The target is arsenate reductase from Pseudomonadota.

Target sequence: MLKEYKATIYHNPACGTSRNVLKVMEDAGYQVEIIEYLKTGWNKEVLTSLLEQAGLTPKSALRVNKTPAESLGLTAENVKEKQILDAMIQYPELVNRPLVKTDRGVKMCRPSEQVLSLLEIWPQGPYYKEDGEMMIDEHNQIVNSSK

Starting nanobody, numbered sequentially along the chain: QVQLQESGGGLVQAGGSLRLSCAASGSIDRIVLTGWYRQAPGKEREFVAGILVNGRTKYADSVKGRFTISRDNAKNTVYLQMNSLKPEDTAVYYCAVLLVRPGPGPRYDPSSMDYWGQGTQVTVSS

Structure prediction before any mutation:
Amino acid sequence: MLKEYKATIYHNPACGTSRNVLKVMEDAGYQVEIIEYLKTGWNKEVLTSLLEQAGLTPKSALRVNKTPAESLGLTAENVKEKQILDAMIQYPELVNRPLVKTDRGVKMCRPSEQVLSLLEIWPQGPYYKEDGEMMIDEHNQIVNSSK
Amino acid sequence: QVQLQESGGGLVQAGGSLRLSCAASGSIDRIVLTGWYRQAPGKEREFVAGILVNGRTKYADSVKGRFTISRDNAKNTVYLQMNSLKPEDTAVYYCAVLLVRPGPGPRYDPSSMDYWGQGTQVTVSS
């Protein structure tokens, strides 16, 4: 029986980073379970476990831009992590994306090439993001994203 | 140790169809790509179609729209449905597999493949 290469992505199809991560996993040969968390929302126990496995806190996973994070007081100096987590359950867009889980662990894959550390198999280089930026070079090495 | 057994070749008139089969046995759990390749007399072996372990497919430009690769996981068998056959499709067709390696993913070049079948002759008459 063929080995199955499985992953789960907590996906926002409107986000370029999330799309790049999904595509590279599929092109590598992964069977990817896609969870559109903006539609399903978050289960508190699941989200807590994902953040812990990724080495993140609610605060470090918080998406501020284009969300109600500031209006909800979540960027305030004295905010508690529990307050942020509770808000993430009510407003799923507050969690940054994409979170990815494979047999190798959980990671917030921003920038998208971060996903390669979770993969046992990769696409052959050269491999490009949707905007033409190189992710894996012709020598099959990761091309670090820099500004 | 993977063994590959091709079948389904034969003689067919131009415009006709054939279905090739490639049954895999042995230590198949490490297969990440199964491909069909072909070699006409006096020519180098070339990639025809491939299927990744997750079911995604790739085709040589010369066969797109005419050939379809598929897999039956229960039988560990990969198929090549060849429609609208042309005399230039005449070749020995080989099944090959690529096993998992650290780092770089699937490579479609014949030189990258780890195990080969014996080949099956396809002859398309005009």

All structures and effects on binding below are a model's estimates, plausible but not measured.

## Candidate 1: V32F

In this binder, V32F is predicted to reduce binding relative to the starting design, our first reference. The binder's Val32, in CDR1, packs against the target's Tyr5 and Ile121. With phenylalanine there, the model finds no reliable way to place the binder. Both side chains are hydrophobic, so the likely difficulty is fitting a ring where a compact valine sits.

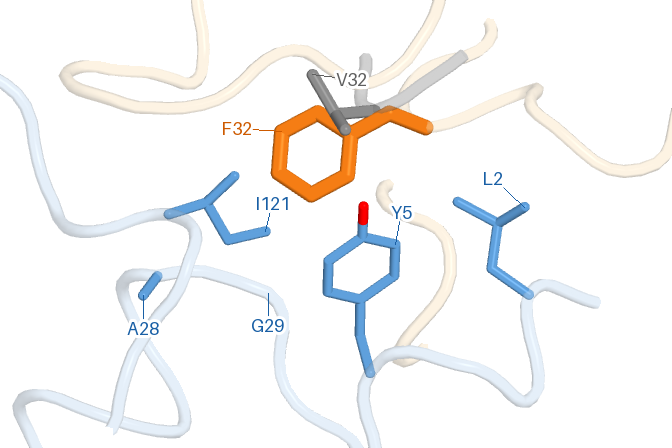
V32F near the target's Tyr5 and Ile121, with the old side chain in gray, the new one in orange and target residues in blue. Here and below, any dashes link polar atoms that lie close in one sampled model; the text follows the consensus of the predictions, so the two can differ.

## Candidate 2: V32F + P106L

In a phrase, the prediction for V32F + P106L is much worse. Pro106, in CDR3, only grazes the target's Ala28, Trp122, Pro123 and Gln124, and the double mutant has no dependable bound structure. Leucine evidently does not rescue Phe32, although this pairing cannot tell us how it behaves alone.

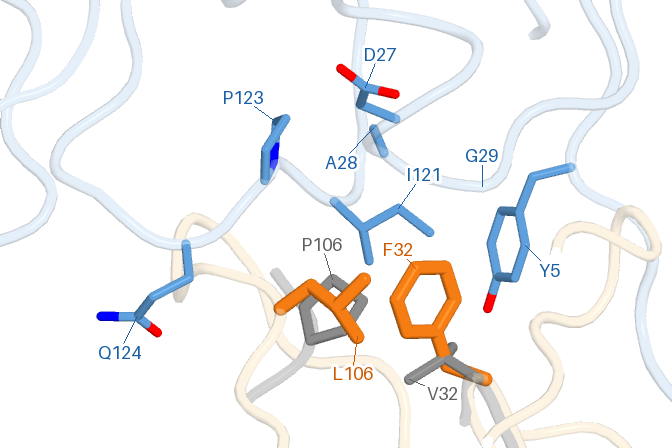
V32F + P106L with the target's Tyr5, Ala28, Ile121, Pro123 and Gln124.

## Candidate 3: V100P

Incorporating V100P is expected to reduce affinity. The CDR3 residue Val100 rests against the target's Ile121, whereas the proline variant cannot be docked with confidence. Proline is also nonpolar, but its ring restricts the backbone and may bend the loop away from a useful shape.

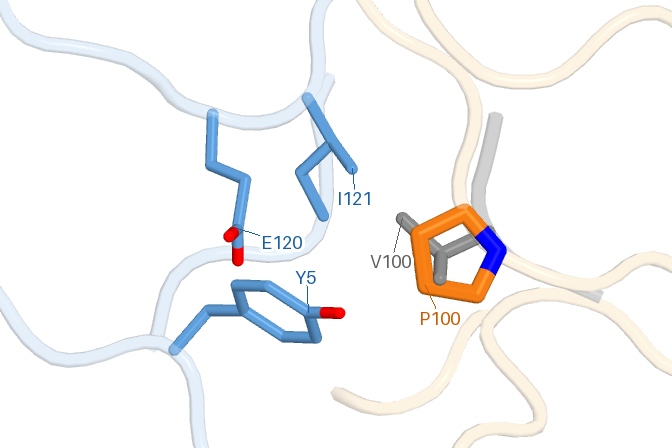
V100P near the target's Tyr5, Glu120 and Ile121.

## Candidate 4: G105P

With G105P, modelled binding to the target drops. The binder's Gly105 forms a main-chain hydrogen bond with the target's Trp122, and the mutant's placement is uncertain. Exchanging the most flexible residue for the most constrained probably denies CDR3 the conformation it uses here.

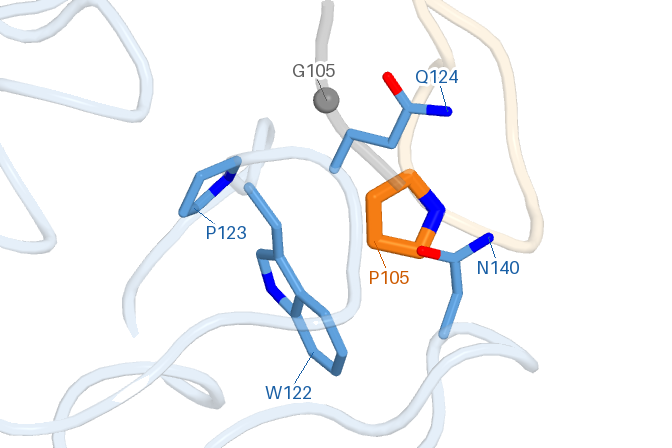
G105P beside the target's Trp122, Pro123, Gln124 and Asn140.

## Candidate 5: I31Y

With I31Y, the binder may well bind much less avidly, according to the model. Ile31 of CDR1 makes an aliphatic contact with the target's Leu2. Tyrosine yields no trustworthy complex, perhaps because its long ring and polar tip fit this spot poorly.

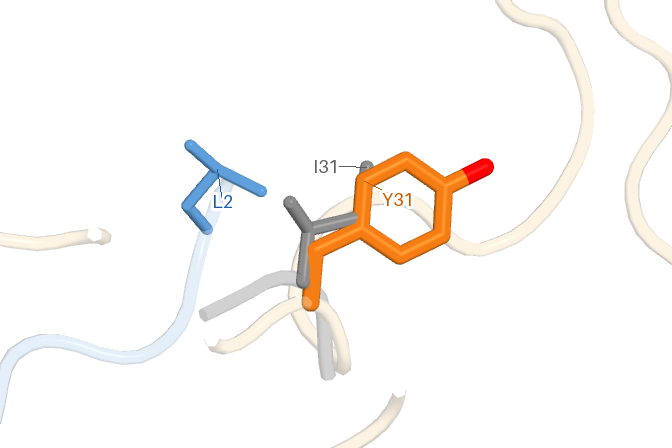
I31Y next to the target's Leu2.

## Candidate 6: I28F + D29W

I28F + D29W is computed to be unfavorable for binding. These CDR1 residues hold the target's N-terminus: Ile28 lies against Met1, and the backbone of Asp29 hydrogen-bonds to that of Lys3. The mutant has no well-defined bound position. The added aromatic bulk may disturb the loop, but neither mutation can be singled out.

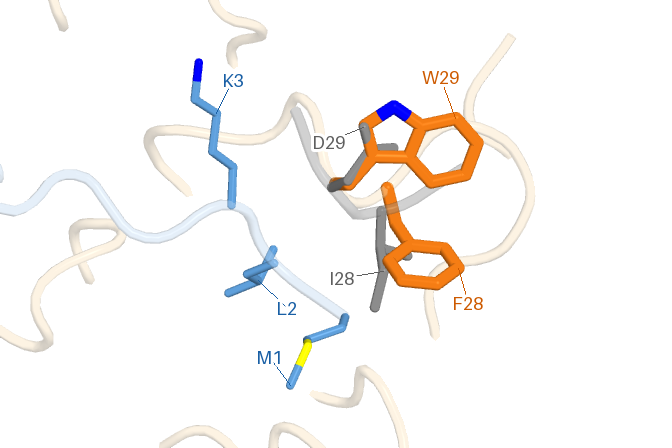
I28F + D29W with the target's Met1, Leu2 and Lys3.

## Candidate 7: R107L

In this binder, R107L reduces predicted binding. Arg107 of CDR3 lies against the target's Gln124, and with leucine the docking becomes unreliable. A long side chain with a charged end may suit this polar neighbor better than a shorter, purely hydrophobic one.

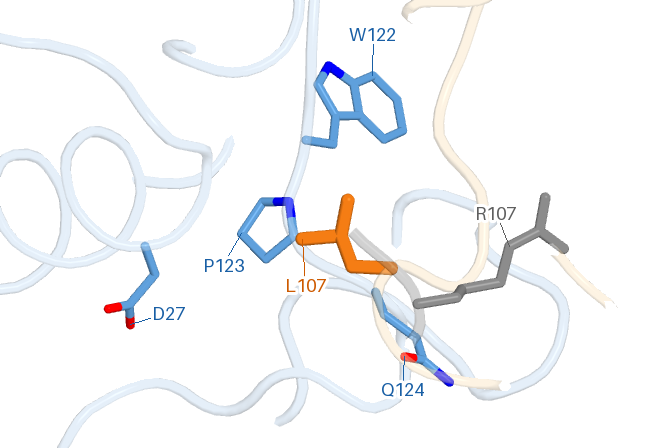
R107L near the target's Asp27, Trp122, Pro123 and Gln124.

## Candidate 8: R30S + P104G

In a word, the prediction for R30S + P104G is better, and this candidate becomes the reference. Neither arginine nor serine at CDR1 position 30 touches the target consistently. In CDR3, Pro104 packs against the target's Asn140, while its replacement, Gly104, makes a backbone hydrogen bond with Trp122.

The binder's Pro106 also settles against the target's Ala28, though Val32 loses its hold on Tyr5 and Ile121. Glycine plausibly frees the loop to adjust, but the credit belongs to the pair, since neither mutation is tested alone.

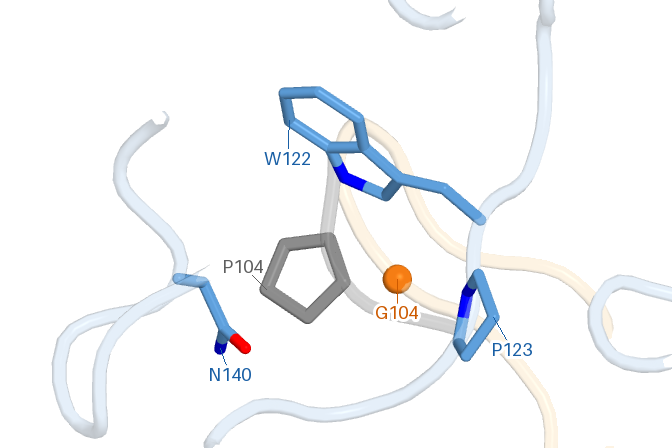
P104G with the target's Trp122, Pro123 and Asn140.

## Candidate 9: V100P

Incorporating V100P into the new reference is expected to reduce affinity. Val100 now only brushes the target's Tyr5 and Ile121, yet proline again leaves the complex uncertain. With so little contact to lose, an effect on the shape of CDR3 is the likelier explanation.

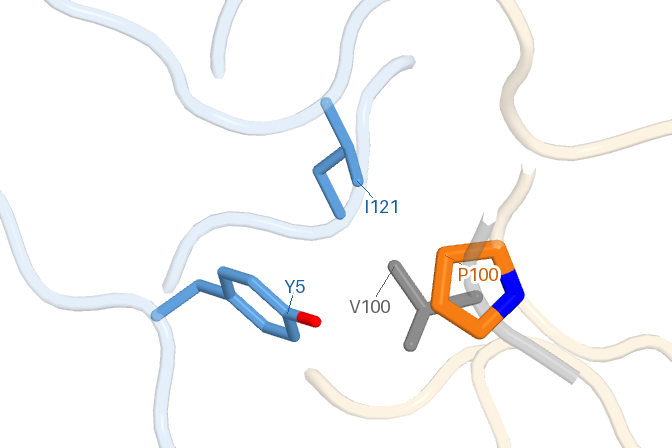
V100P near the target's Tyr5 and Ile121.

## Candidate 10: V32F + G105P

With V32F + G105P, modelled binding drops sharply. In this reference, the binder's Val32 has no persistent contact and Gly105 only skims the target's Trp122. Even so, the mutant cannot be placed reliably. Each mutation is unfavorable alone in the starting design, and the present contacts do not explain the size of their joint effect.

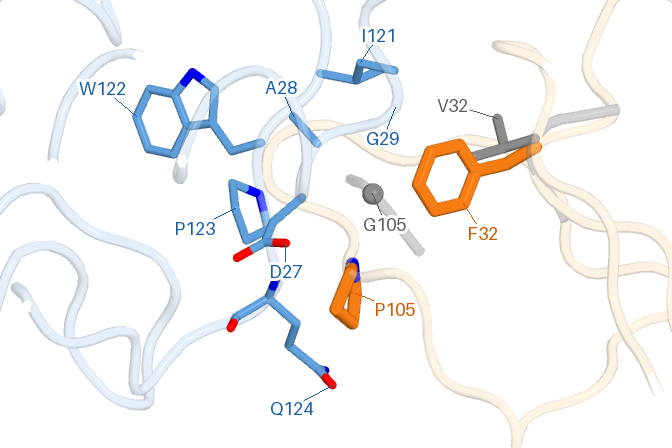
V32F + G105P with the target's Ala28, Ile121, Trp122 and Gln124.

## Candidate 11: V53F + P106R

With V53F + P106R, the binder is predicted to bind far less avidly. Val53, in CDR2, nestles among the target's Leu2, Tyr5 and Gly29, while the binder's Pro106 meets Ala28. No convincing complex emerges for the mutant. Phenylalanine could crowd the first site, and arginine could bring an unpartnered charge to the second; either or both may be responsible.

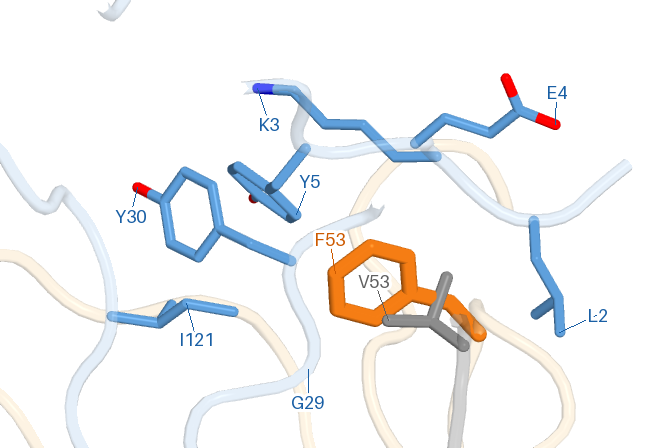
V53F among the target's Leu2, Tyr5, Gly29 and Ile121.

## Candidate 12: G105P

G105P on its own is computed to be strongly unfavorable for binding. The binder's Gly105 has only a marginal contact with the target's Trp122, but proline once more leaves no credible bound structure. Since it is costly whether or not the glycine makes a hydrogen bond, backbone restriction is the more consistent explanation.

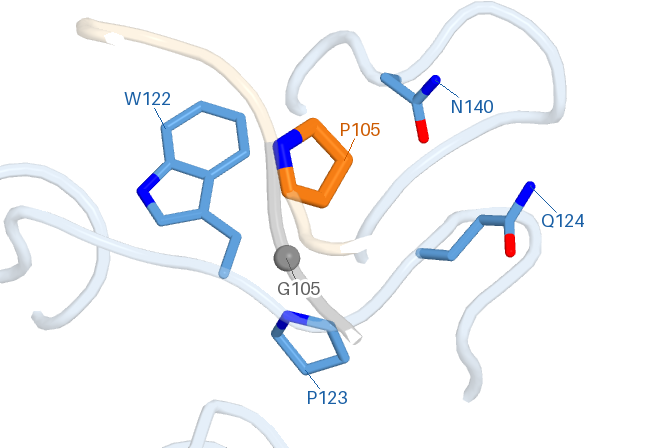
G105P beside the target's Trp122, Pro123, Gln124 and Asn140.

## Candidate 13: P106L

In this binder, P106L greatly boosts predicted binding and gives us a new reference. Where Pro106 packs only against the target's Ala28, Leu106 also reaches Ile121 and Pro123 and forms a backbone hydrogen bond with Trp122. Leucine offers both a larger nonpolar surface and the amide hydrogen that proline lacks, which probably explains the gain.

Elsewhere in the binder, Gly104 gives up its bond to Trp122, Val32 regains the target's Tyr5 and Ile121, and Leu52 meets the target's Gly29. Candidate 2 also contains P106L, but alongside Phe32 and without R30S + P104G. A useful mutation can thus go unnoticed in another background.

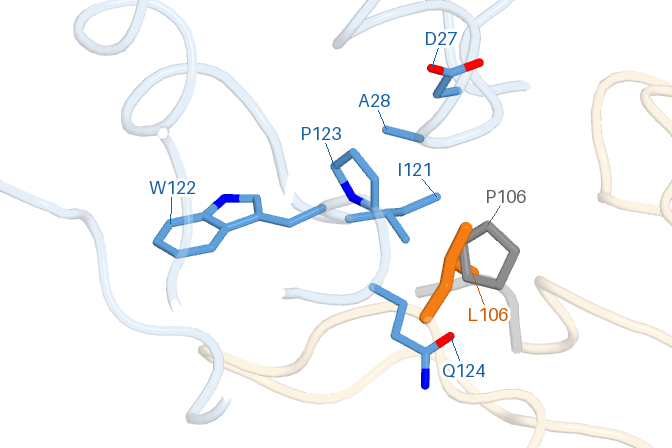
P106L with the target's Ala28, Ile121, Trp122 and Pro123.

## Candidate 14: I31L + Y108D

The prediction for I31L + Y108D can be summed up as much worse. The local contacts hardly change: the binder's Leu31 still packs against the target's Leu2, and Asp108 in CDR3 grazes Gln124 just as tyrosine does. However, the binder's Leu106 loses Ile121 and Pro123, and Leu52 loses Gly29, although Val100 gains Ile121. This suggests a shift in how the loops sit, which cannot be assigned to either mutation.

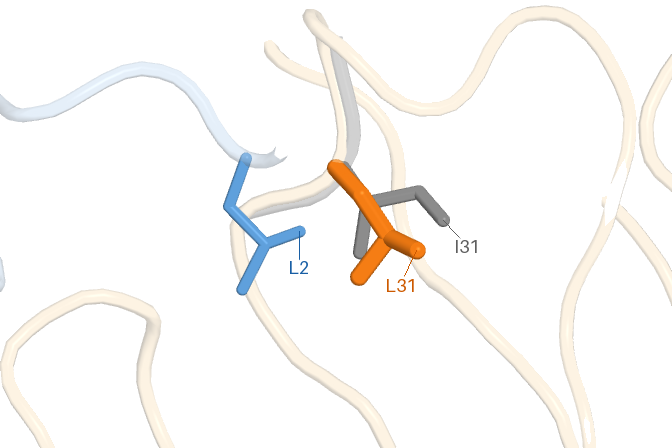
I31L next to the target's Leu2.

## Candidate 15: I28L

Incorporating I28L is expected to leave affinity about the same, so the reference keeps Ile28. Isoleucine packs against the target's Met1, whereas leucine lightly touches Met1 and Leu2. The binder also loses the hydrogen bond from Asp29 to the target's Lys3 and the contact from Leu106 to Pro123. These particular contacts appear to be dispensable here.

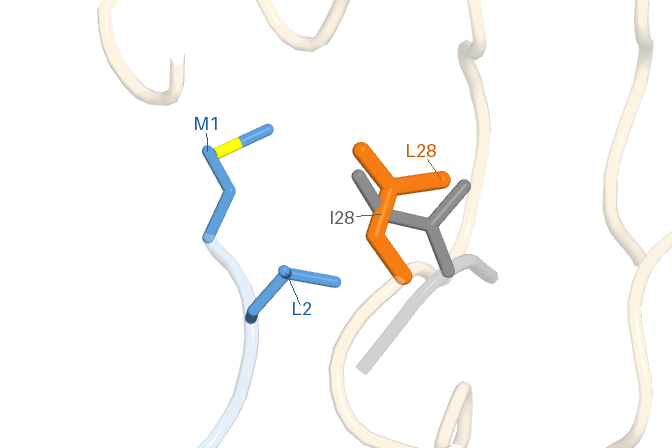
I28L beside the target's Met1 and Leu2.

## Candidate 16: V53N + G105V

With V53N + G105V, modelled binding falls steeply. The binder's Asn53 keeps the target's Leu2 and hydrogen-bonds to the Lys3 backbone, but gives up valine's packing on Tyr5 and Gly29. Val105 presses against the target's Gln124 and Asn140, where glycine only brushes Trp122 and Asn140.

The binder's Gly104 and Leu106 gain backbone bonds to Trp122 and Gln124, respectively, while its Ile28, Val32 and Leu52 lose Met1, Tyr5 and Gly29. New hydrogen bonds apparently do not repay the lost nonpolar packing, though the share of each mutation is unknown.

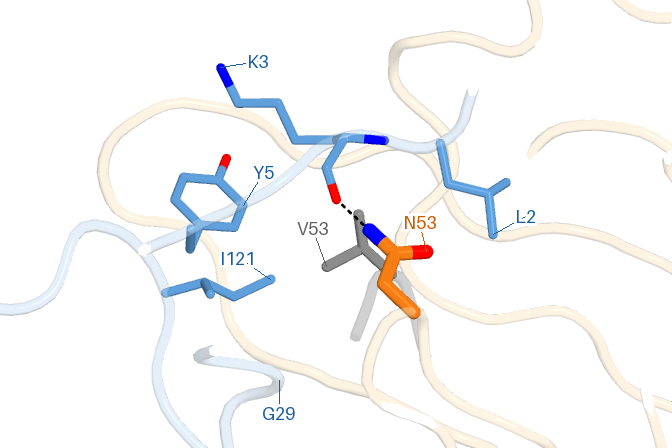
V53N among the target's Leu2, Lys3, Tyr5 and Gly29.

## Candidate 17: I31R + R56I

With I31R + R56I, the model suggests much less avid binding. Arg56, in CDR2, packs on the target's Glu26 and forms salt bridges with Glu26 and Asp27, despite the like charge of Lys23 nearby. Isoleucine cannot make those bridges, and Arg31 puts a charge where the binder's Ile31 meets the target's Leu2. The mutant's placement is unreliable, and either mismatch could account for it.

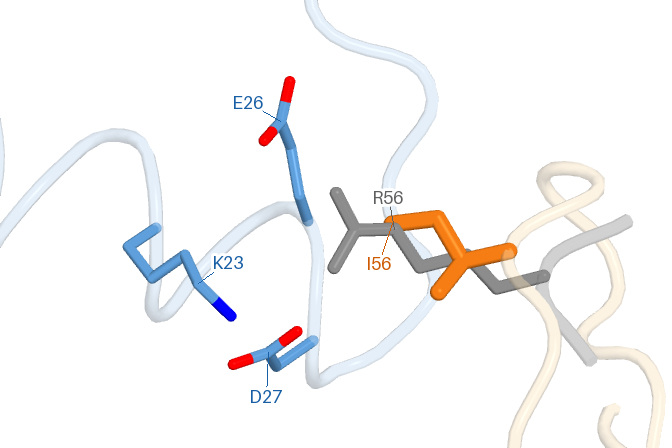
R56I with the target's Lys23, Glu26 and Asp27.

## Candidate 18: G105A + Y108K

G105A + Y108K is predicted to be strongly unfavorable for binding. The binder's Ala105 packs against the target's Gln124, replacing glycine's faint contacts with Trp122 and Asn140, and Lys108 touches Gln124 as lightly as tyrosine does. As in candidate 14, the binder's Leu106 loses Ile121 and Pro123 while Val100 gains Ile121. Both candidates replace Tyr108, hinting that it supports the loop, but alanine at position 105 could also be responsible.

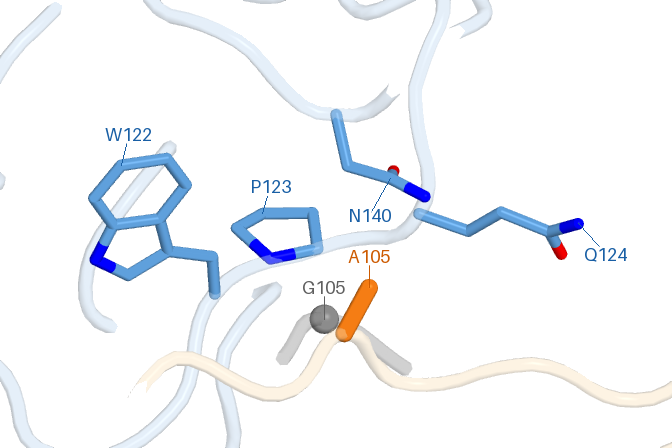
G105A beside the target's Trp122, Pro123, Gln124 and Asn140.

## The resulting design

Candidate 13 is the best design overall. It carries R30S + P104G + P106L, has a confidently modelled interface and is predicted to bind far better than the starting nanobody.

Final sequence: QVQLQESGGGLVQAGGSLRLSCAASGSIDSIVLTGWYRQAPGKEREFVAGILVNGRTKYADSVKGRFTISRDNAKNTVYLQMNSLKPEDTAVYYCAVLLVRPGGGLRYDPSSMDYWGQGTQVTVSS

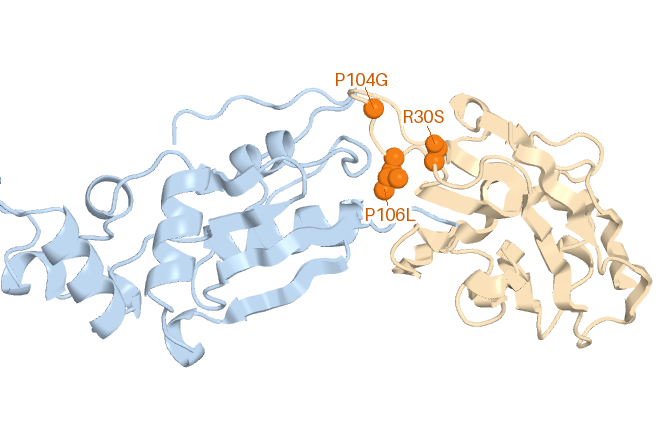
The final complex, with the target in pale blue, the binder in pale orange and side chains that differ from the start as orange spheres.

The predictions favor aliphatic side chains on this target's nonpolar surfaces. The clearest case is the binder's Leu106, which covers the target's Ala28, Ile121 and Pro123 while its backbone pairs with Trp122. The binder's Ile31, Val32, Leu52 and Val53 pack against the patch formed by the target's Leu2, Tyr5, Gly29 and Ile121, with framework Arg71 also meeting Leu2. At position 28, near the target's Met1, isoleucine and leucine serve about equally.

The favored design is polar where the target is. The binder's Arg56 pairs with the helical Glu26 and Asp27, its Asn54 hydrogen-bonds to the backbone of Glu26 and Tyr30, and its Arg107 lies against Gln124. Within CDR3, the predictions favor glycine at 105 and, on the evidence of paired mutations only, Gly104 and Tyr108.

They argue against aromatic rings at binder positions 31 and 32, proline at 100, 105 or 106, and leucine at 107. More tentatively, they discourage replacing Val53 or Arg56, or trading nonpolar packing for extra hydrogen bonds.